A binder for this site on an alphaproteobacterial S1C family serine protease faced a mixed chemical problem. The surface combined aromatic rings, which favor shelter from water, with arginines and polar groups, which are costly to cover unless given partners. Computation, rather than measurement, supplied every structure and every judgment of whether binding rose, fell or held.

Target sequence: ILDDLARGRSPHPARPWLGVFAQEMENHVVVVGISPKGPAARAEIKPGDLILAVDGKPVSDLTEFYAVMWSLGEAGVTVPLKILREGDAFEVEVRSMDRNALLKKRRLN

Starting minibinder, 73 residues: SIDDLTPEEQELYDEAVEYFEENREEIIKETGYEGLTPEEFAEEVISFARADKEVNGNDAIEAYKSFLDYYFN

The two are predicted to dock like this:
């Protein structure tokens, strides 16, 4: 890892980011916000959608959602989601990205 | 809802609420969720941090920095 840092390589690949903001409600993961410039917006995921599974693995809280998504690989990996929308279940594949490639001028407090 | 916060998680929760209050407009714009409350934001931070600890072994301070980087860097 020290050699990677010294030679300018990233020691930690960027995590998959979908541009989805979700909340857990009664053991369900509910989409409540969509970054307008993000992968989920391009995949037409909508507020009110439930995320039932990630890569075929059911998720019932946000911790599971993050953990399963990050286990799929690095930013750029396609994240299959099972969505429930208005009573209809369907699958969508969302191509994740590195959020830092989108916006570079954020402050940490 | 998030139950059974450890003292470390409670500090993280409180810091997340403060961060939201100081950056409300930016956070709402980035999340696309105009109804977002400080409590909802802080709960997301805790859920993220628990996943980060599980997957990467990070403590709360490292997880908080990762959360901000993931959403707002």
């Amino acid at each position: 890892i020290l050699d990677d840092l010294a030679r300018g390589r990233s020691p930690h690949p960027a995590r998959p980011w979908l541009g989805v903001f979700a909340q857990e409600m009664e053991n369900h993961v509910v989409v409540v916000g969509i970054s307008p410039k993000g992968p989920a917006a391009r995949a037409e995921i909508k507020p009110g959608d439930l995320i039932l599974a990630v890569d075929g693995k059911p998720v019932s809280d946000l911790t599971e959602f993050y953990a399963v998504m990050w286990s799929l690989g690095e930013a750029g990996v396609t994240v299959p989601l099972k969505i429930l929308r208005e009573g209809d279940a369907f699958e969508v594949e969302v191509r994740s990205m590195d959020r830092n490639a989108l916006l570079k001028k954020r402050r940490l407090n | 809802s998030i139950d059974d916060l450890t003292p470390e998680e409670q500090e993280l929760y409180d810091e997340a609420v403060e961060y939201f209050e100081e950056n409300r407009e930016e956070i709402i714009k980035e999340t696309g969720y105009e109804g977002l409350t400080p409590e909802e934001f802080a709960e997301e931070v805790i859920s993220f941090a628990r996943a980060d600890k599980e997957v990467n072994g990070n403590d709360a301070i490292e997880a908080y920095k990762s959360f901000l980087d993931y959403y707002f860097n």

The binder's second helix lay against the target helix bearing Leu62, Thr63, Tyr66, Ala67 and Trp70. Its first helix reached target Phe21 on a strand, and its third met the target loop from Arg15 to Trp17, as well as Arg99. Each step was made on the best design so far, called the reference, and compared with it.

## Step 1: A51Q and N73W

Together, A51Q and N73W were predicted to weaken binding greatly. Binder Ala51, in the second helix, had nestled among target Thr63, Tyr66, Ala67 and Trp70, while the binder's terminal Asn73 only grazed the surface. The variant could not be placed reliably on the target. Crowding at position 51 was a plausible cause, though the replacements were not separated. The starting design remained the reference.

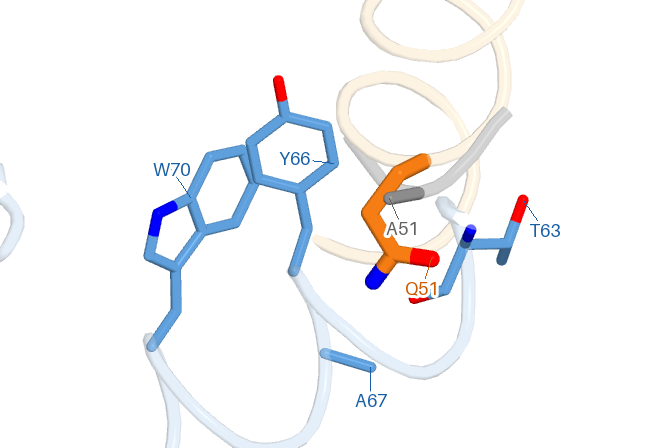
A51Q beside target Thr63, Tyr66, Ala67 and Trp70, with the old side chain gray, the new one orange and target residues blue. Only one of the repeated predictions is pictured each time, with dashes for its possible hydrogen bonds; the description keeps to bonds found in a majority of the models.

## Step 2: E30D

For E30D, predicted binding was steady. Glu30, in the binder's first helix, had formed a salt bridge with target Arg99. The shorter aspartate kept it, adding a bridge to target Arg106 and a backbone hydrogen bond to target Ser35. These extra contacts brought no clear benefit, and the replacement was not kept.

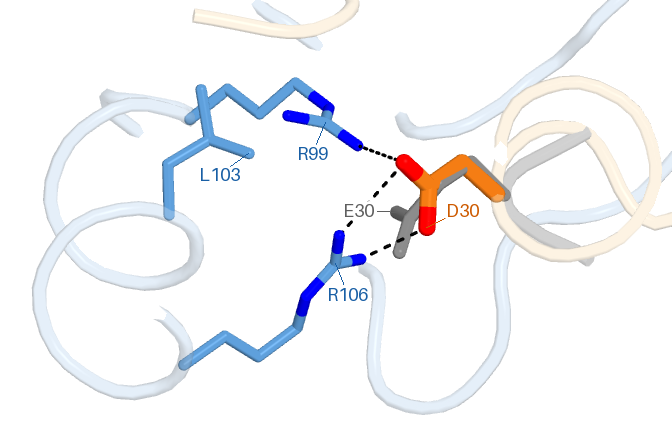
E30D with target Arg99, Leu103 and Arg106.

## Step 3: A51L

Next to the reference, the A51L variant was predicted to bind far worse. Leucine still touched target Thr63 and Tyr66 but lost Ala67 and Trp70, and binder Leu36, Glu40 and Glu44 also gave up contacts. The space apparently suited a methyl group, with anything as large as leucine disturbing how the helix sat. Alanine stayed.

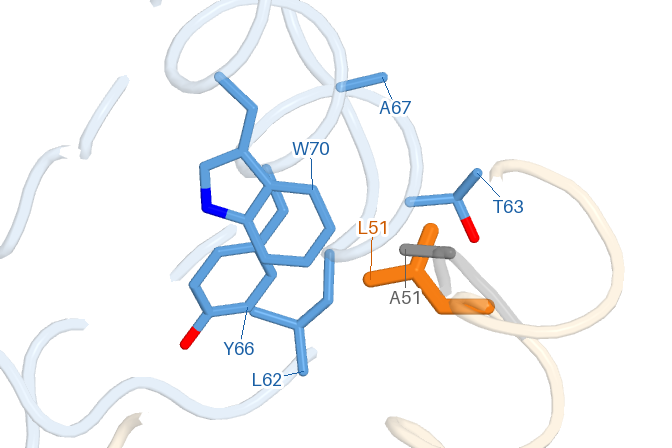
A51L among target Leu62, Thr63, Tyr66, Ala67 and Trp70.

## Step 4: E22D

E22D made the design bind no differently in the model. Neither glutamate nor aspartate at this position in the binder's first helix held a lasting contact with the target, so shortening the side chain while preserving its charge probably mattered little. The reference was unchanged.

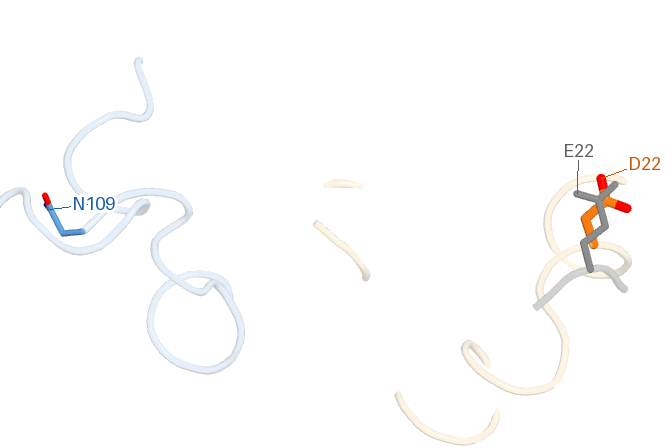
E22D with target Asn109.

## Step 5: T31E

As a variant of the reference, T31E was a weaker predicted binder and was dropped. Like threonine, glutamate at this first-helix position lay against target Phe21 and shared a main-chain hydrogen bond with target Ile34. It added a salt bridge to target Arg99, but binder Tyr71 lost contact with Phe21. Placing a charge beside that ring may have cost more than the bridge returned.

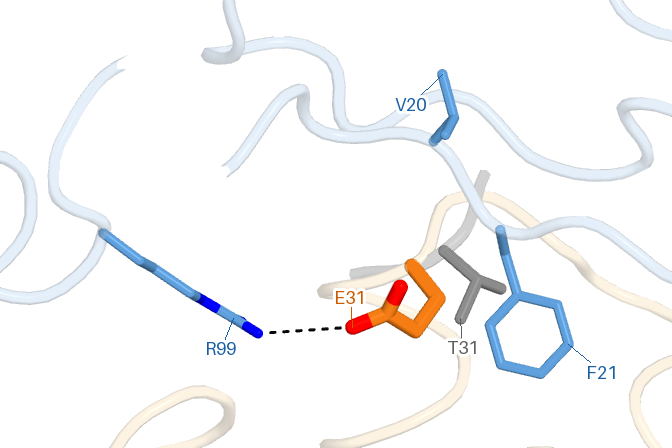
T31E with target Val20, Phe21 and Arg99.

## Step 6: D69E

D69E left computed binding essentially as it was. Asp69, in the binder's third helix, had no persistent partner, and the longer glutamate only brushed target Arg99 and Asn100. Binder Tyr70 and Tyr71 gained hydrogen bonds to target Trp17 and Val20, respectively, without evident advantage. Aspartate was retained.

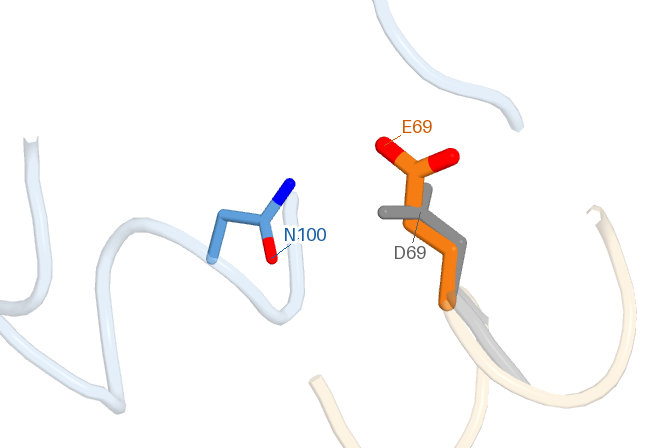
D69E with target Asn100.

## Step 7: S66V

With S66V, predicted binding held level. Ser66, in the binder's third helix, had hydrogen-bonded to target Arg15, whereas valine rested against that residue. Arginine offers both polar and hydrocarbon surfaces, so one modest interaction may have replaced another. Valine was not carried forward.

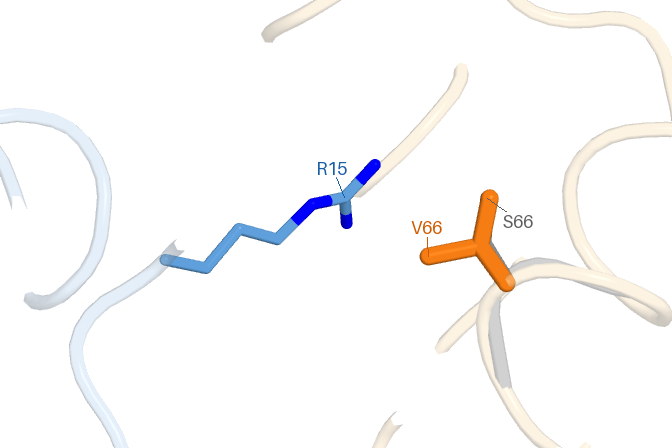
S66V with target Arg15.

## Step 8: T31M and E40Q

Compared with the reference, the variant carrying T31M and E40Q was predicted to bind better, and it became the new reference. Binder Met31 kept threonine's contact with target Phe21 but lost the main-chain bond to target Ile34. Gln40, in the binder's second helix, touched target Gln23 as glutamate had and added a hydrogen bond to it. Meanwhile, binder Tyr33, Leu36 and Glu44 lost contact with target Phe21.

Flexible methionine generally fits aromatic faces well, and glutamine can donate hydrogen bonds as well as accept them. Either replacement, or both, could have supplied the gain.

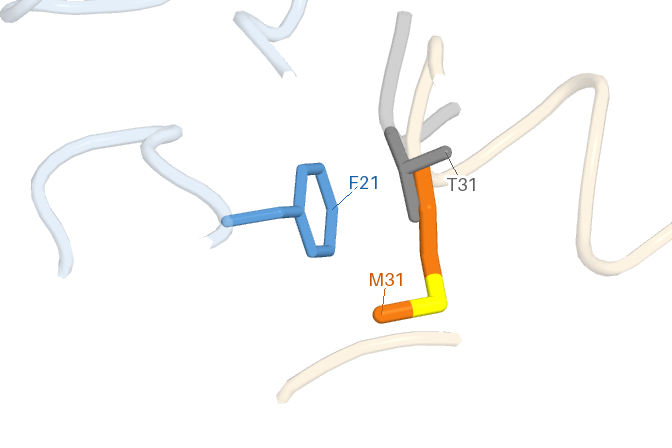
T31M with target Phe21.

## Step 9: E30D and M31I

E30D with M31I made the design bind worse in the model, and neither was kept. Binder Asp30 lost glutamate's salt bridge to target Arg99 and only skimmed target Ser35. Binder Ile31 still met target Phe21, which binder Leu36 and Glu44 also regained. Because E30D alone had been neutral, the stiffer, branched isoleucine was suspect, but that earlier test had used a different reference.

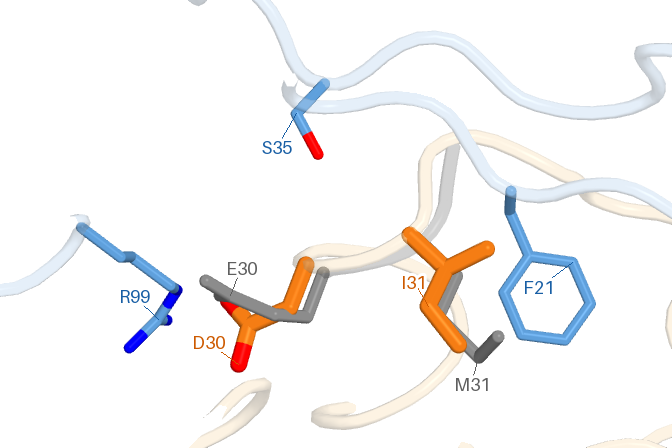
M31I and E30D with target Phe21, Ser35 and Arg99.

## Step 10: E44S and D69W

The variant combining E44S and D69W was a weaker predicted binder. In the binder's second helix, Ser44 exchanged glutamate's hydrogen bond to target Tyr66 for one to target Gln23. Binder Trp69 lay against target Ser10 and Asn100, where aspartate had scarcely reached target Arg99. The contacts did not reveal which replacement was responsible, and both were dropped.

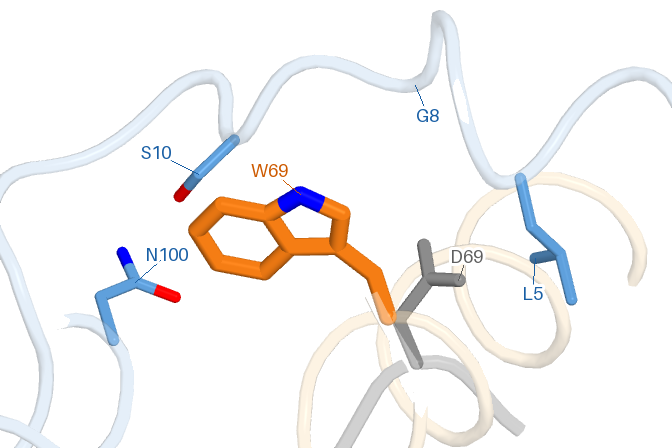
D69W with target Leu5, Gly8, Ser10 and Asn100.

## Step 11: Y70D

Y70D sharply weakened predicted binding. Tyr70, in the binder's third helix, had spread across target Arg15, Pro16, Trp17 and Trp70 and hydrogen-bonded to the Pro16 backbone. Aspartate offered only a salt bridge to target Arg15, and binder Ser47 lost its backbone bond to target Thr63. An ion pair apparently could not replace the fitted ring and its hydroxyl, so tyrosine stayed.

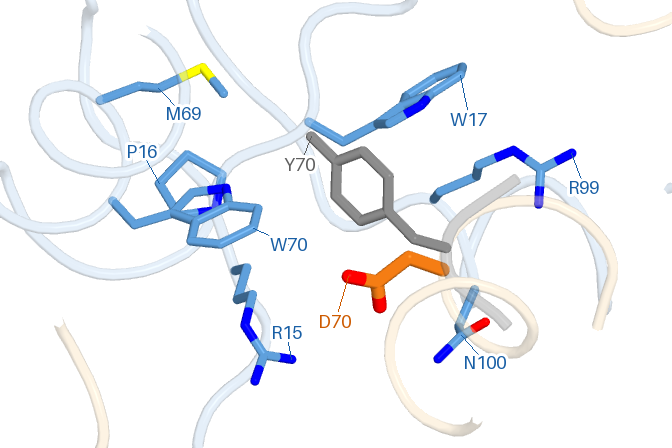
Y70D with target residues including Arg15, Pro16, Trp17 and Trp70.

## Step 12: F48M

For F48M, computed binding was about the same. Phe48, in the binder's second helix, had contacted target Arg15, Tyr66 and Trp70, and methionine preserved the contacts with both rings. Elsewhere, binder Tyr33 and Leu36 regained target Phe21, while binder Ser47 and Tyr71 lost hydrogen bonds. A nonpolar side chain seemed sufficient here even without a ring, but the reference kept phenylalanine.

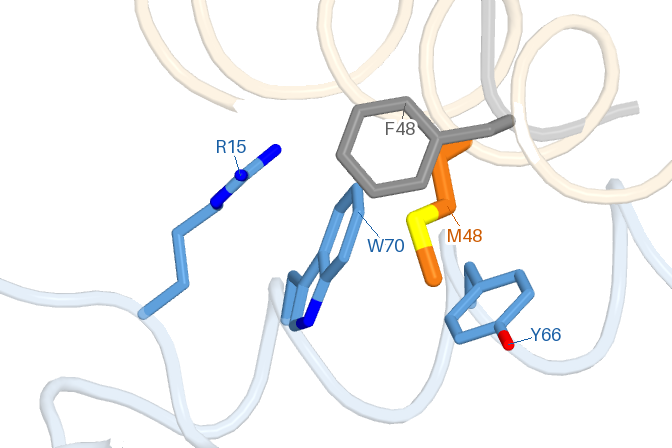
F48M with target Arg15, Tyr66 and Trp70.

## Step 13: F48Y

Set beside the reference, the F48Y variant was expected to bind worse and was discarded. Tyrosine still lay against target Tyr66 and Trp70, and it hydrogen-bonded to target Arg15 where phenylalanine had simply touched it. Given that methionine was tolerated, the added hydroxyl may have paid more for leaving water than its new bond recovered.

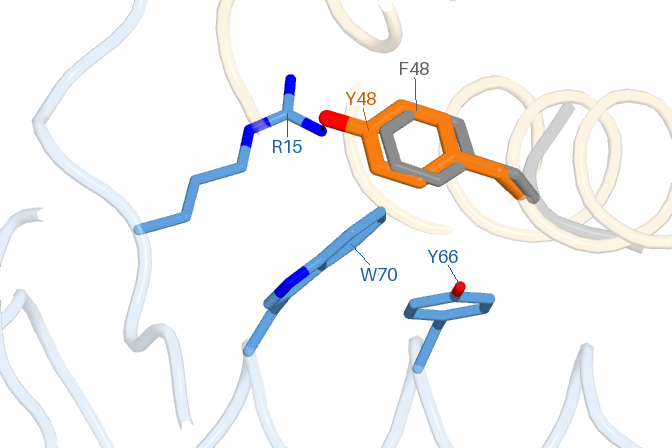
F48Y with target Arg15, Tyr66 and Trp70.

## Step 14: Y70F

Y70F made the design bind far worse in the prediction. Phenylalanine retained contact with target Arg15, Pro16 and Trp17, but lost target Trp70 and the hydrogen bond to the Pro16 backbone. Binder Gln40 also lost its bond to target Gln23. Since only a hydroxyl had been removed, that group probably anchored the ring against the loop. Tyrosine again remained.

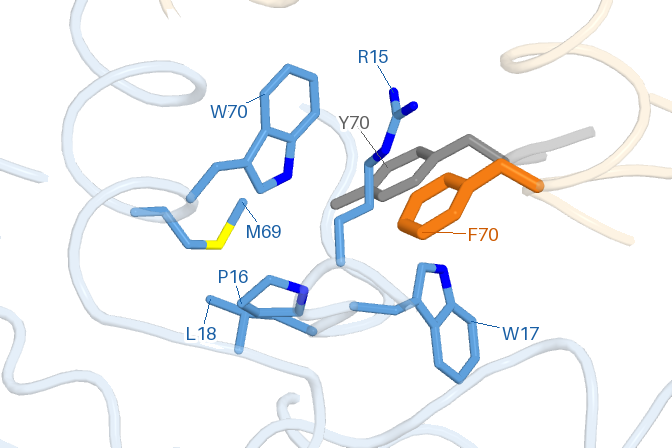
Y70F with target residues including Arg15, Pro16, Trp17 and Trp70.

## Step 15: Y71R

The Y71R variant was a much weaker predicted binder and was set aside. Tyr71, in the binder's third helix, had touched target Phe21 and hydrogen-bonded to target Tyr66. Arginine kept only the backbone bond to target Arg99. Losing both side-chain interactions likely explained the drop, perhaps compounded by a positive charge near that target arginine.

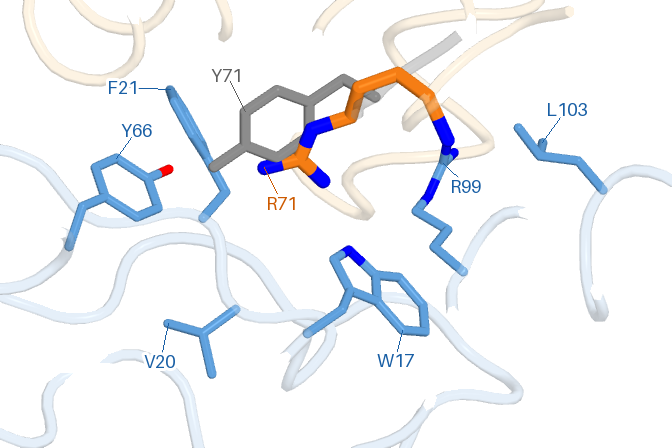
Y71R with target residues including Phe21, Tyr66 and Arg99.

## Step 16: E44V

E44V strengthened predicted binding and entered the reference. Binder Glu44 had hydrogen-bonded to target Tyr66, whereas valine settled against target Leu62. Binder Asn73 gained a backbone bond to target Arg99, and binder Gln40 lost its bond to target Gln23. Exchanging a charge for nonpolar contact plausibly suited this patch. Serine, tried earlier alongside D69W, had removed the charge without providing such contact.

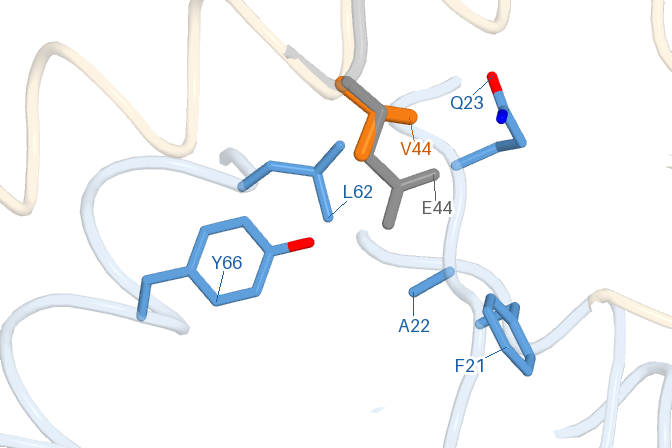
E44V with target Phe21, Ala22, Gln23, Leu62 and Tyr66.

## Step 17: F48R and Y71E

For F48R with Y71E, predicted binding was lower. Binder Arg48 still met target Tyr66 and Trp70, but binder Glu71 traded all of tyrosine's contacts for a hydrogen bond to target Ser10. The binder shifted, with its Val44 leaving target Leu62 and its Tyr70 leaving target Arg15. Either new charge could have unsettled the fit, and neither was retained.

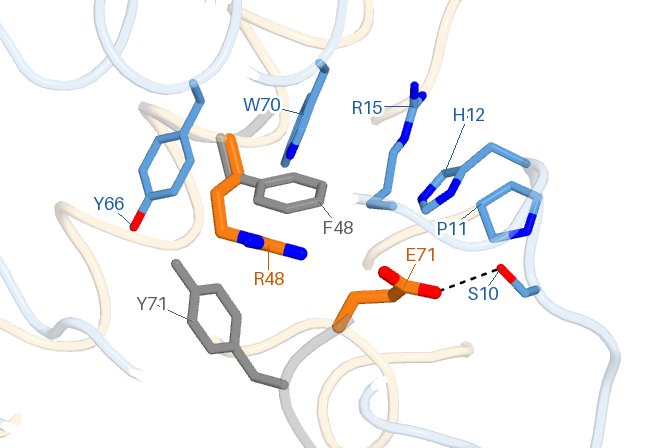
Y71E and F48R near target Ser10, Arg15, Tyr66 and Trp70, with the old binder laid onto the new pose.

## Step 18: S66E

Relative to the reference, the S66E variant was predicted to bind better, and it took over as the reference. Binder Ser66 had by now only fleeting contact with target Arg15, whereas glutamate formed a salt bridge with it. Valine's earlier contact with the same arginine had brought no gain, suggesting that complementary charge and sufficient reach made the difference.

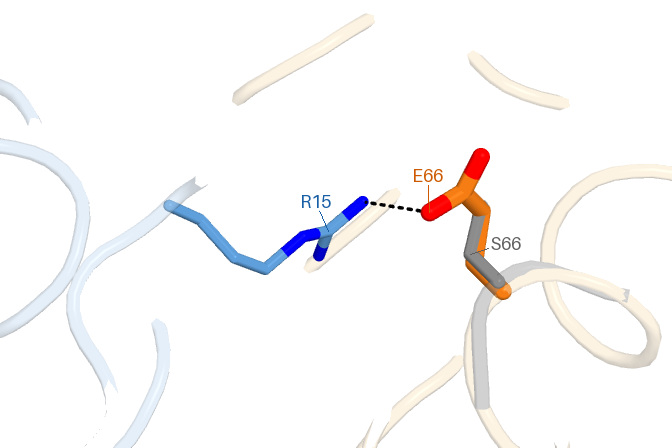
S66E with target Arg15.

## Step 19: K53R

K53R made no appreciable difference to modelled binding. At this position in the binder's second helix, neither lysine nor arginine engaged the target consistently, and the positive charge was conserved. Lysine was kept.

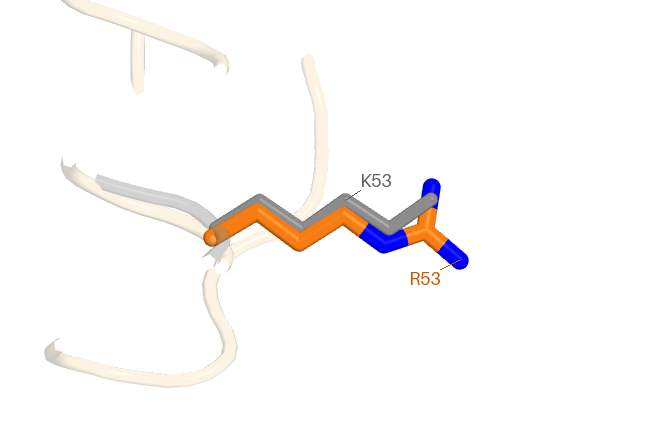
K53R, with no target residue close enough to be drawn.

## The resulting design

The best design came from step 18 and carried T31M, E40Q, E44V and S66E. It was predicted to bind far better than the starting design, and its interface was modelled with confidence.

Final sequence: SIDDLTPEEQELYDEAVEYFEENREEIIKEMGYEGLTPEQFAEVVISFARADKEVNGNDAIEAYKEFLDYYFN

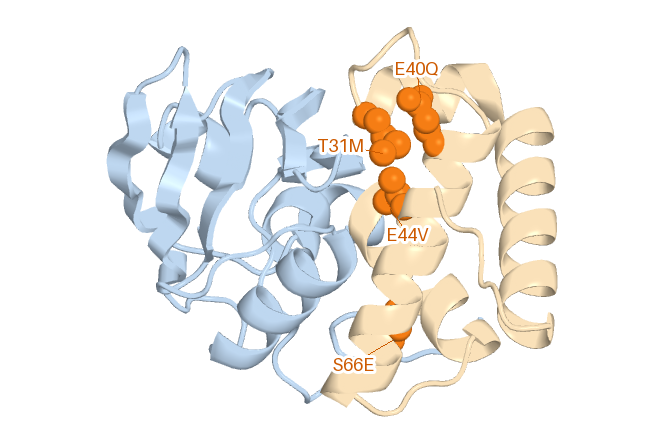
The final complex, with the target pale blue, the binder pale orange and side chains that differ from the start as orange spheres.

The predictions favored a binder built around a small Ala51 against the target helix and two tyrosines: Tyr70, with its hydroxyl bonded to the backbone of target Pro16, and Tyr71, bonded to target Tyr66. Nonpolar side chains suited binder position 48, as phenylalanine or methionine against target Tyr66 and Trp70, and position 44, as valine against target Leu62. Binder Met31 and Gln40 were favored as a pair, facing target Phe21 and Gln23. Negative charge helped at binder position 66, where glutamate joined binder Asp52 in pairing with target Arg15.

The same predictions argued against bulk at binder position 51, glutamate at 31, an added hydroxyl at 48 and the loss of either tyrosine at 70 or 71. They favored a new salt bridge where it left the close fit of these central residues intact.